The starting design is a 74-residue minibinder of three helices that lies along a largely helical face of its target, an ISXO2-like transposase domain-containing protein from Clytia hemisphaerica. All structures and binding outcomes here are computed rather than measured.

Target sequence: GGANFVVQIDESQFHHRQRGGRGRRAQAPVWVFGLADTQYTPAKGYMEIVNRRNRPTLTAVINRVLNPNSVIHSDEWRAYNRLRNFVPNCIQHDTVNHTYNFVDPLTGAHTQNIESYWNRFKLKLKAMKGVERANLQSYMNEFMWRDWYGLDQTFDNIINRINIDYPQA

Starting binder: MLKPFKDINGKEMRKSALKILKRDLKKFVKKAKKALRKKGLSEKEIKKIVKDAMIYLVKKFGFDPKDVDYEKLL

Backbone model:
Amino acid sequence: GGANFVVQIDESQFHHRQRGGRGRRAQAPVWVFGLADTQYTPAKGYMEIVNRRNRPTLTAVINRVLNPNSVIHSDEWRAYNRLRNFVPNCIQHDTVNHTYNFVDPLTGAHTQNIESYWNRFKLKLKAMKGVERANLQSYMNEFMWRDWYGLDQTFDNIINRINIDYPQA
Amino acid sequence: MLKPFKDINGKEMRKSALKILKRDLKKFVKKAKKALRKKGLSEKEIKKIVKDAMIYLVKKFGFDPKDVDYEKLL
């Protein structure tokens, strides 16, 4: 019974600031696995660097963070095959084939919210002119924390309240 | 649905989040004191107001007020 909220999952490649400045070949990209909770608008998420994009690695992350009775939407990455067999808290898994569809026409599955979440974080990284690989997880943790709890807005609101509530001398 | 963020990855994530909060509280204290000094309040009044605001923020973000040394930040 009741409405179920969709969690979208996805992997994204991130590039980091390269040491040396020039002449070095591109490093292997860093893969990040992410989940977007679509009960929020905009969606809130969890991100973690992964060394592999295989089923055991990705399902271990999902099993740490997913609540029971969740619906998962994803692309057709092969590690997601038979996802429900490895993720007990997932009651339904629908996919979208991005070669042909933005939204799956039969199920309505899509990954637009996790893609938007990636874009918000990537814009932050671009504004900082990139980050070193060693610091990437720390920046991801800070972004998630600020986004989940509305830190920036809450601090600004209290400053604004002070300016309103206290008379000038 | 995802688990509450502060509970994901347990104790380690909570330590990270608390560190960030304390850093942001220090920035907040500077801004709040500046705003209140423009209003002509005494330093005693300012410290009380800012401390109360920090306690509110710590609670709002899901931490125990005892986790922060407010006198160190004021």

The binder's N-terminal loop runs beside target Arg64 to Asn67 and sets Leu2 against the target's strands. Binder Phe5, in helix 1, rests on target Met144, Trp145, Trp148 and Tyr149. Helices 2 and 3 cover the target's Phe155 and Ile158, and the loop between them reaches its Tyr166. This design is the current lead as we begin.

The first mutant, Met1Ser with Ala17Asn, is expected to strengthen the complex and becomes the current lead. The methionine lay against target Phe5 and Gln39; serine keeps the backbone hydrogen bonds to target Asn67 and Ser70 and adds bonds to Gly1, Gly2 and Asn67. In helix 2, Asn17 touches target Trp145, as alanine did. The new polar contacts may help, but the two mutations cannot be credited separately.

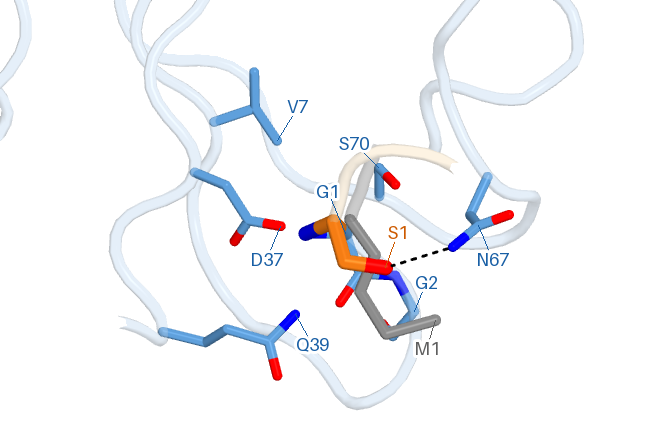
Met1Ser near target Gly1, Gly2, Asn67 and Ser70, with the old side chain gray, the new one orange and target residues blue. Here and below, any dashes link polar atoms that lie close in one sampled model; the discussion ignores those that don't recur across predictions.

The interface with Ser1Leu and Phe61Leu is likely far worse than that of the current lead. Binder Leu1 trades most of serine's hydrogen bonds for packing against target Val7 and Asp37. In helix 3, Leu61 keeps target Leu151 and gains Tyr149, but lets go of Trp145, Thr154 and Phe155. Either set of losses could be responsible.

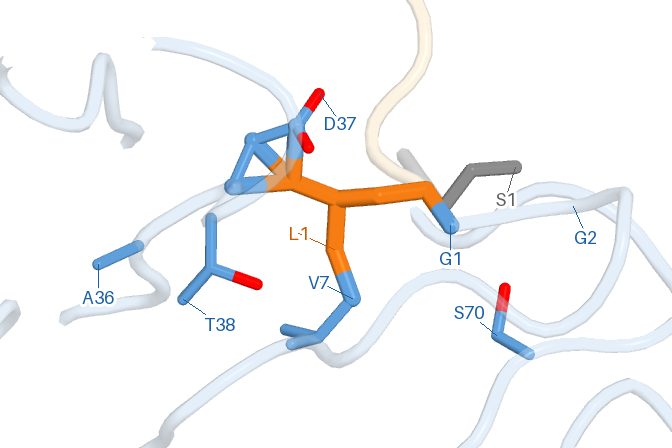
Ser1Leu among target Gly1, Gly2, Val7, Asp37 and Ser70.

In the Phe61Val mutant, predicted recognition of the target is poorer than in the current lead. Valine sits against target Trp145, Tyr149 and Leu151 but misses Thr154 and Phe155, and binder Leu25 also comes off Phe155. A short, branched side chain probably fills this hydrophobic patch less well than the ring, and valine is generally less comfortable in a helix.

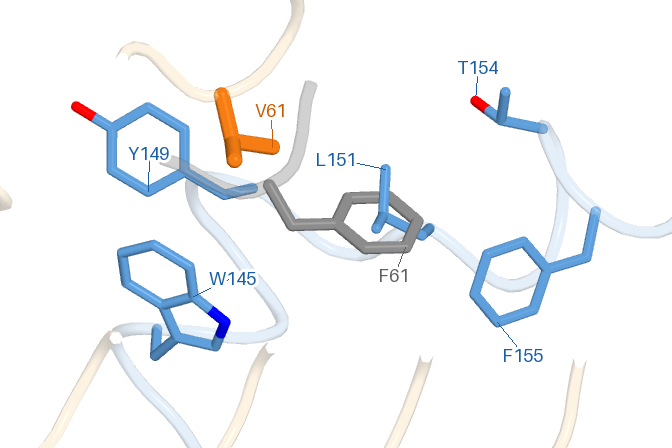
Phe61Val with target Trp145, Tyr149, Leu151, Thr154 and Phe155.

With Met13Thr and Asp24Ile in helix 2, the binder is predicted to underperform the current lead. Threonine loses methionine's contact with target Asn141. Isoleucine packs broadly, on target Glu142, Trp145, Arg146, Leu151 and Phe155, but cannot make aspartate's salt bridge to Arg146. The added packing apparently does not repay what the pair gives up.

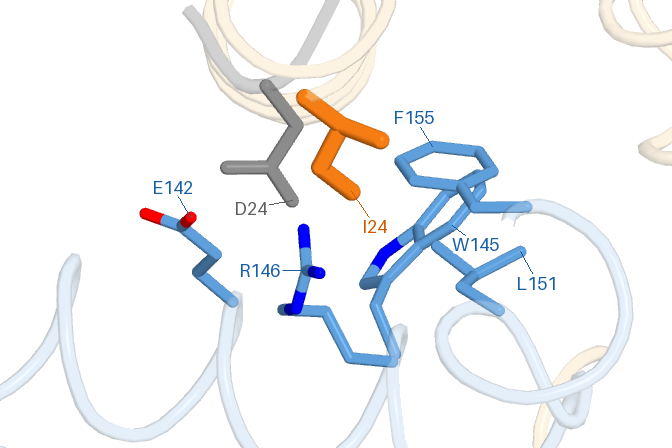
Asp24Ile near target Glu142, Trp145, Arg146 and Phe155, with the old binder superposed on the new pose.

Ser1Thr is expected to leave the complex about as strong as before, and serine stays. Threonine also carries a hydroxyl, and it retains the hydrogen bonds to target Asn67 and Ser70 while exchanging the target's Gly1 and Gly2 for its Phe5. The bonds to those glycines therefore look dispensable.

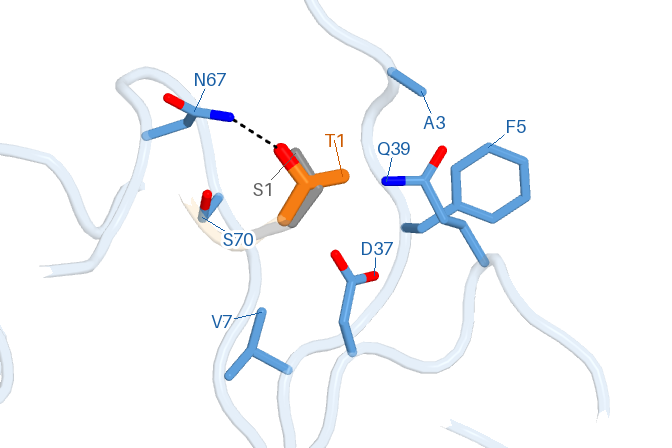
Ser1Thr beside target Phe5, Asn67 and Ser70.

For Phe5Tyr with Lys22Ile, the interface is likely worse than the current lead's. Binder Tyr5 meets the same target residues as the phenylalanine, Met144, Trp145, Trp148 and Tyr149, while position 22 in helix 2 makes no lasting contact in either form. The contacts do not explain the drop. Burying a hydroxyl could be costly, though an effect of Ile22 on the binder itself is also possible.

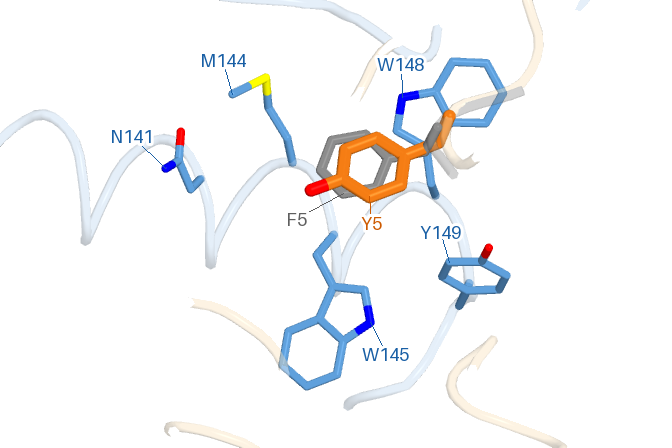
Phe5Tyr against target Met144, Trp145, Trp148 and Tyr149.

In the Phe63Glu mutant, modelled recognition is far poorer than in the current lead. The phenylalanine, in the loop after helix 3, leans on target Trp145. With glutamate the binder cannot be placed reliably, so there are no new contacts to interpret. Presumably a carboxylate is a poor substitute for a ring against this nonpolar surface.

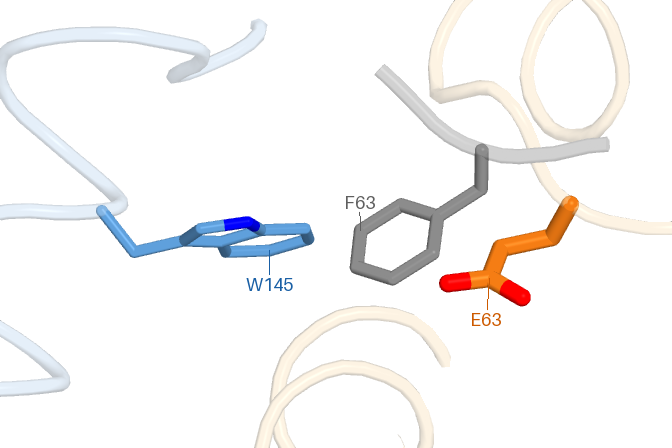
Phe63Glu and target Trp145.

Carrying Leu2Glu and Arg23Ser, the binder is predicted to fall far behind the current lead. Leucine was nestled among target Val7, Leu35, Asp37, Gly45 and Val65; glutamate only grazes Tyr40 and Trp148. The binder shifts, and its Ser1 loses the backbone bond to target Asn67. Ser23, in helix 2, removes a positive charge near target Arg146 but holds on to nothing. A charge in leucine's hydrophobic site is the likelier culprit, although it is not tested alone.

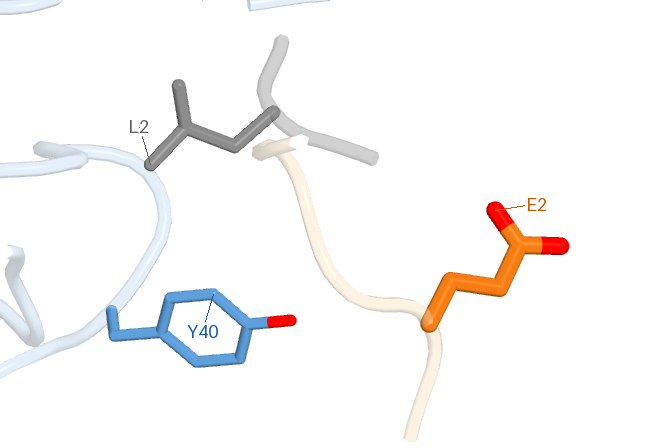
Leu2Glu and target Tyr40, with the old binder superposed on the new pose.

Leu41Tyr is expected to strengthen the complex, and it joins the current lead. From the loop between helices 2 and 3, leucine reached only target Tyr166. Tyrosine keeps that contact, extends to Pro167 and Ala169, and hydrogen-bonds to the Pro167 backbone. Nearby, binder Lys39 gains bonds to target Asn163 and Ala169. A long aromatic side chain with a polar tip seems well suited to the target's C-terminal tail, which offers both packing surface and free backbone groups.

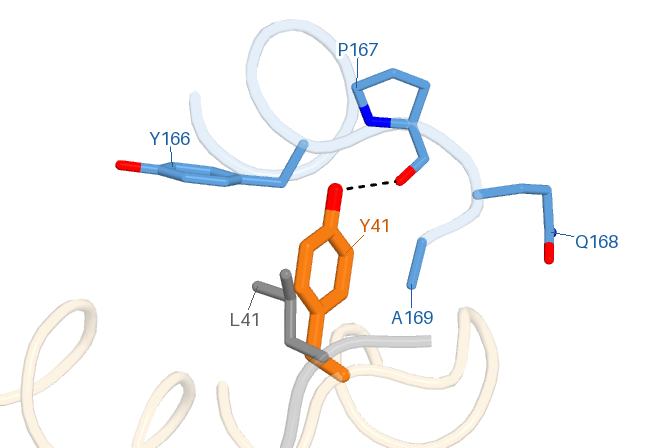
Leu41Tyr alongside target Tyr166, Pro167, Gln168 and Ala169.

The Asn17Tyr interface is likely worse than that of the current lead. Tyrosine keeps asparagine's contact with target Trp145 and adds Asn141, while binder Phe61 loses its backbone hydrogen bond to Trp145. The ring may crowd an already well-surrounded tryptophan, but the contacts do not settle this.

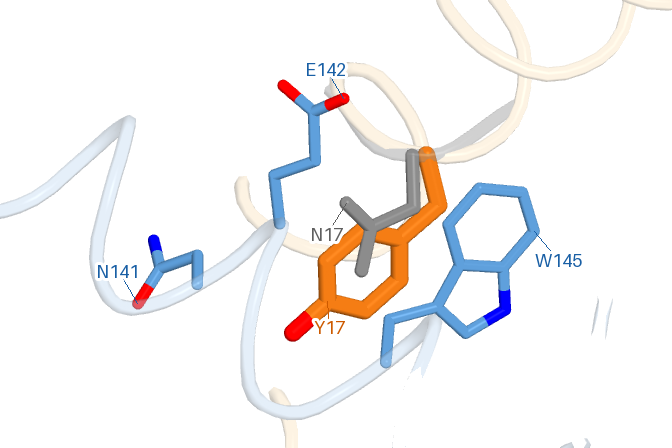
Asn17Tyr near target Asn141, Glu142 and Trp145.

In the mutant combining Phe61Met and Gly62Leu, recognition is predicted to be poorer than in the current lead. Methionine preserves the packing on target Leu151, Thr154 and Phe155, though not the backbone bond to Trp145, and leucine settles on target Tyr149, which glycine only brushed. Lost coverage is thus no explanation. The cost may lie in exchanging a rigid ring for a flexible chain, or in removing a glycine where helix 3 turns into a loop.

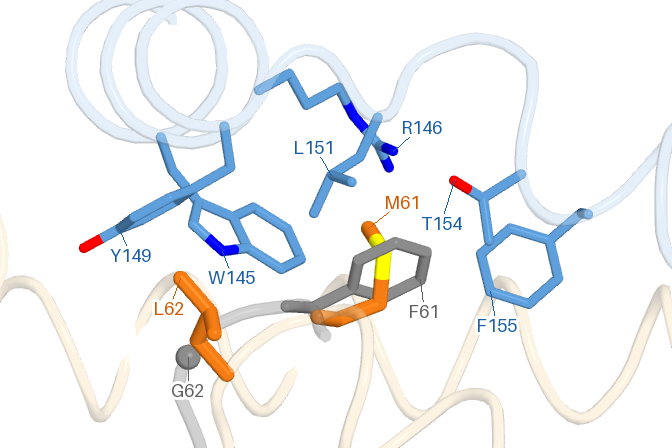
Phe61Met and Gly62Leu with target Trp145, Tyr149, Leu151, Thr154 and Phe155.

With Phe63Leu in place, the binder is computed to underperform the current lead. Leucine is still hydrophobic, yet it hardly reaches target Trp145, on which the ring rested. The penalty is milder than with glutamate, suggesting that nonpolar character helps here and that the ring's size and flat face add something more.

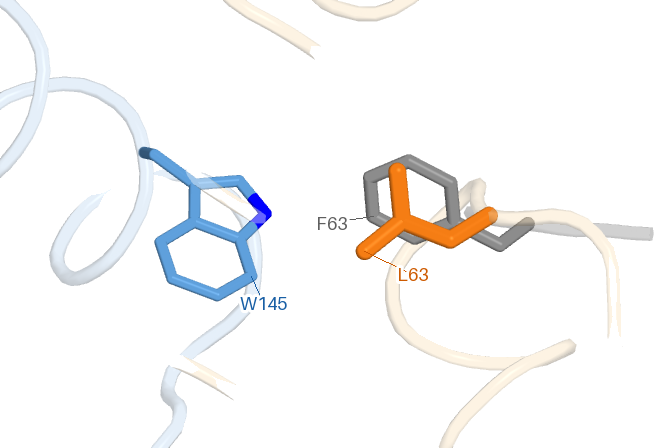
Phe63Leu next to target Trp145.

Asp24Val is expected to weaken the complex relative to the current lead. Valine stays on target Phe155 but forfeits the salt bridge to Arg146, and binder Leu25 and Tyr41 lose some packing too. This single mutation echoes the pair containing Asp24Ile, and supports the inference that the acid is worth more here than a hydrophobic group.

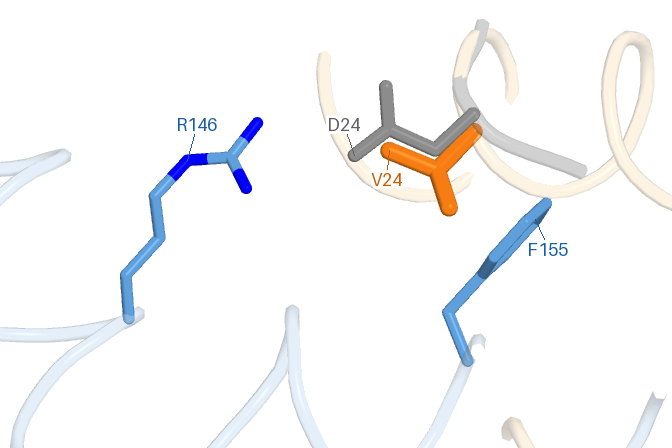
Asp24Val with target Arg146 and Phe155.

For Leu2Phe, the interface is likely poorer than the current lead's. The ring keeps target Val7, Leu35, Asp37 and Gly45, and the backbone bonds survive, but it exchanges Val65 for Ala36. Next door, binder Lys3 loses target Leu66. The site seems to fit leucine's shape better than that of a larger, flatter group.

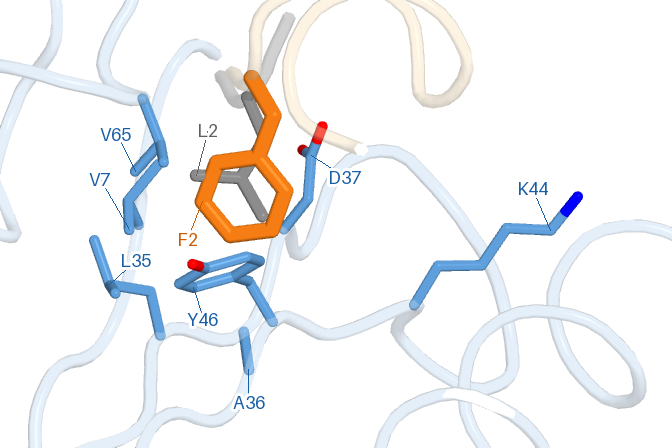
Leu2Phe among target Val7, Leu35, Ala36, Asp37 and Val65.

In the Asn17Gln mutant, predicted recognition is about equal to that of the current lead, which keeps its asparagine. The longer amide still lies on target Trp145 and adds a hydrogen bond to the backbone of Asn141. That bond may merely offset the cost of ordering a more flexible side chain.

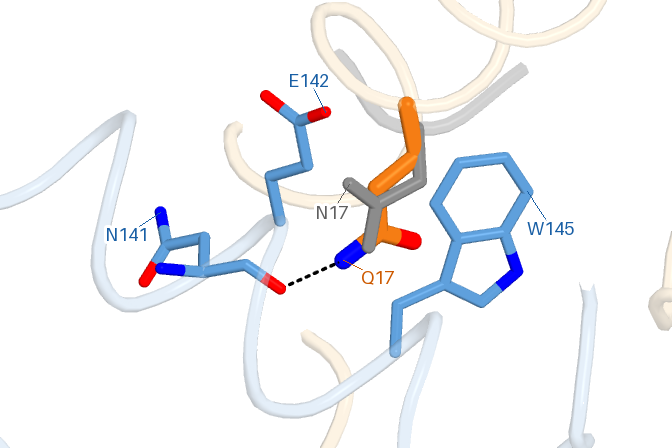
Asn17Gln beside target Asn141, Glu142 and Trp145.

With Phe5Leu and Lys6Glu in helix 1, the binder is predicted to outperform the current lead, and both mutations are carried forward. Leucine contacts target Met144, Trp145, Trp148 and Tyr149, just as the ring did, and position 6 only skims target Tyr149 with either charge. Elsewhere, binder Leu2 gains target Trp148, and binder Leu21 moves from target Trp145 to Phe155. The smaller side chain may let its neighbours seat better, but the charge reversal could also contribute.

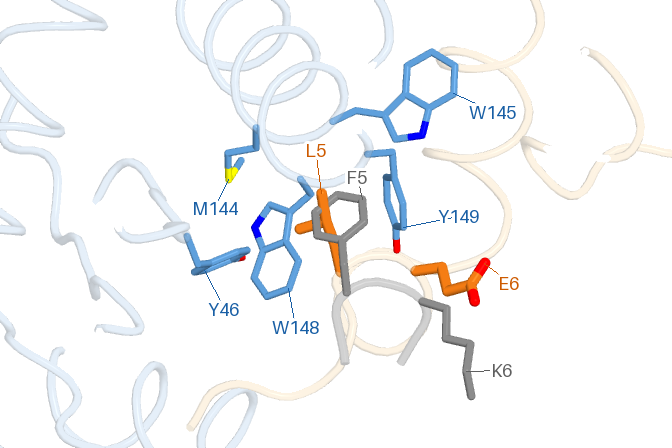
Phe5Leu and Lys6Glu with target Tyr46, Met144, Trp145, Trp148 and Tyr149.

Ile20Lys with Ile49Leu is expected to weaken the complex greatly against the current lead. In helix 2, Ile20 lay on target Glu142 and Trp145. Lysine makes a salt bridge to Glu142 and hydrogen bonds to Ser138, but leaves the tryptophan. In helix 3, Leu49 touches target Tyr166 as isoleucine did. Suspicion falls mainly on the lost nonpolar packing at position 20, though the pair cannot be separated.

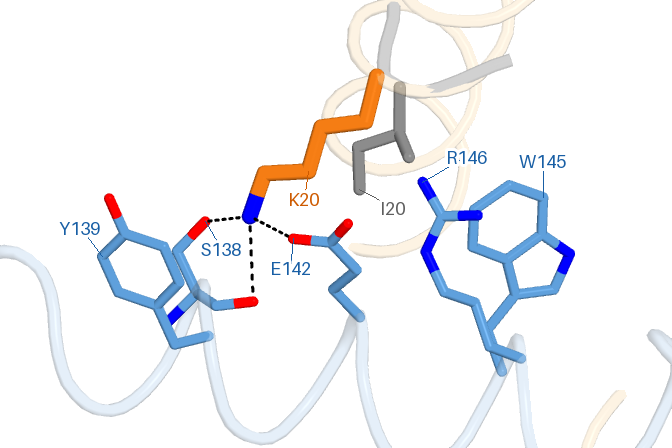
Ile20Lys near target Ser138, Glu142, Trp145 and Arg146.

The interface with Lys3Ile and Ile20Leu is likely far worse than that of the current lead. Binder Lys3 hydrogen-bonded to the backbone of target Arg64 and lay along Arg64, Val65 and Leu66; isoleucine retains only the packing and backbone bond with Val65. Binder Leu20 still touches target Glu142 and Trp145. The visible loss is mostly at position 3, but both mutants that replace Ile20 fare very badly, so its exact shape may matter too.

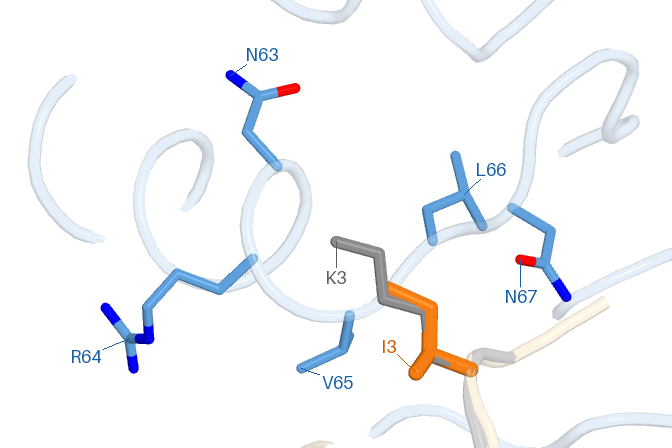
Lys3Ile along target Arg64, Val65, Leu66 and Asn67.

The best design of the series carries Met1Ser, Phe5Leu, Lys6Glu, Ala17Asn and Leu41Tyr, and is predicted to bind far better than the start.

Final binder: SLKPLEDINGKEMRKSNLKILKRDLKKFVKKAKKALRKKGYSEKEIKKIVKDAMIYLVKKFGFDPKDVDYEKLL

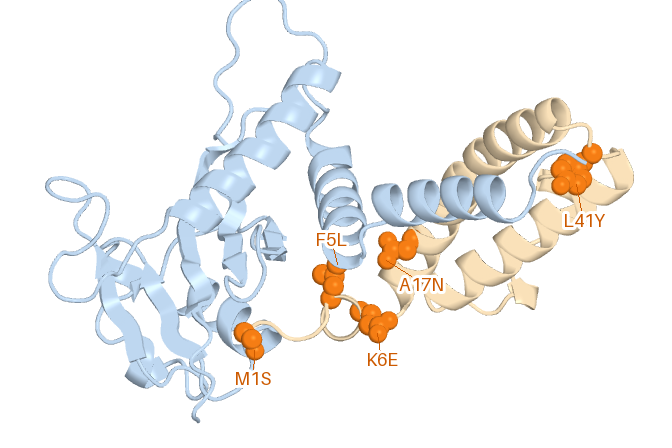
The final complex, with the target pale blue, the binder pale orange and side chains that differ from the start as orange spheres.

The predictions favor a binder that holds this target at both ends of a hydrophobic centre. At the binder's N-terminus, they prefer serine or threonine at position 1 for bonding to target Asn67, leucine at 2 against target Val7, Leu35 and Val65, and probably lysine at 3. At the far end of the interface, they prefer tyrosine to leucine at 41, against the target's tail.

In the centre, around target Trp145 and Phe155, they favor phenylalanine at binder positions 61 and 63, aspartate at 24 to pair with target Arg146, and an amide over tyrosine at 17. Leucine at 5, glutamate at 6 and isoleucine at 20 are also favored, on the evidence of paired mutations only. The predictions argue against putting charge at positions 2, 20 or 63, shrinking the rings at 61 and 63, enlarging the leucine at 2, or trading the salt bridge at 24 for more hydrophobic contact.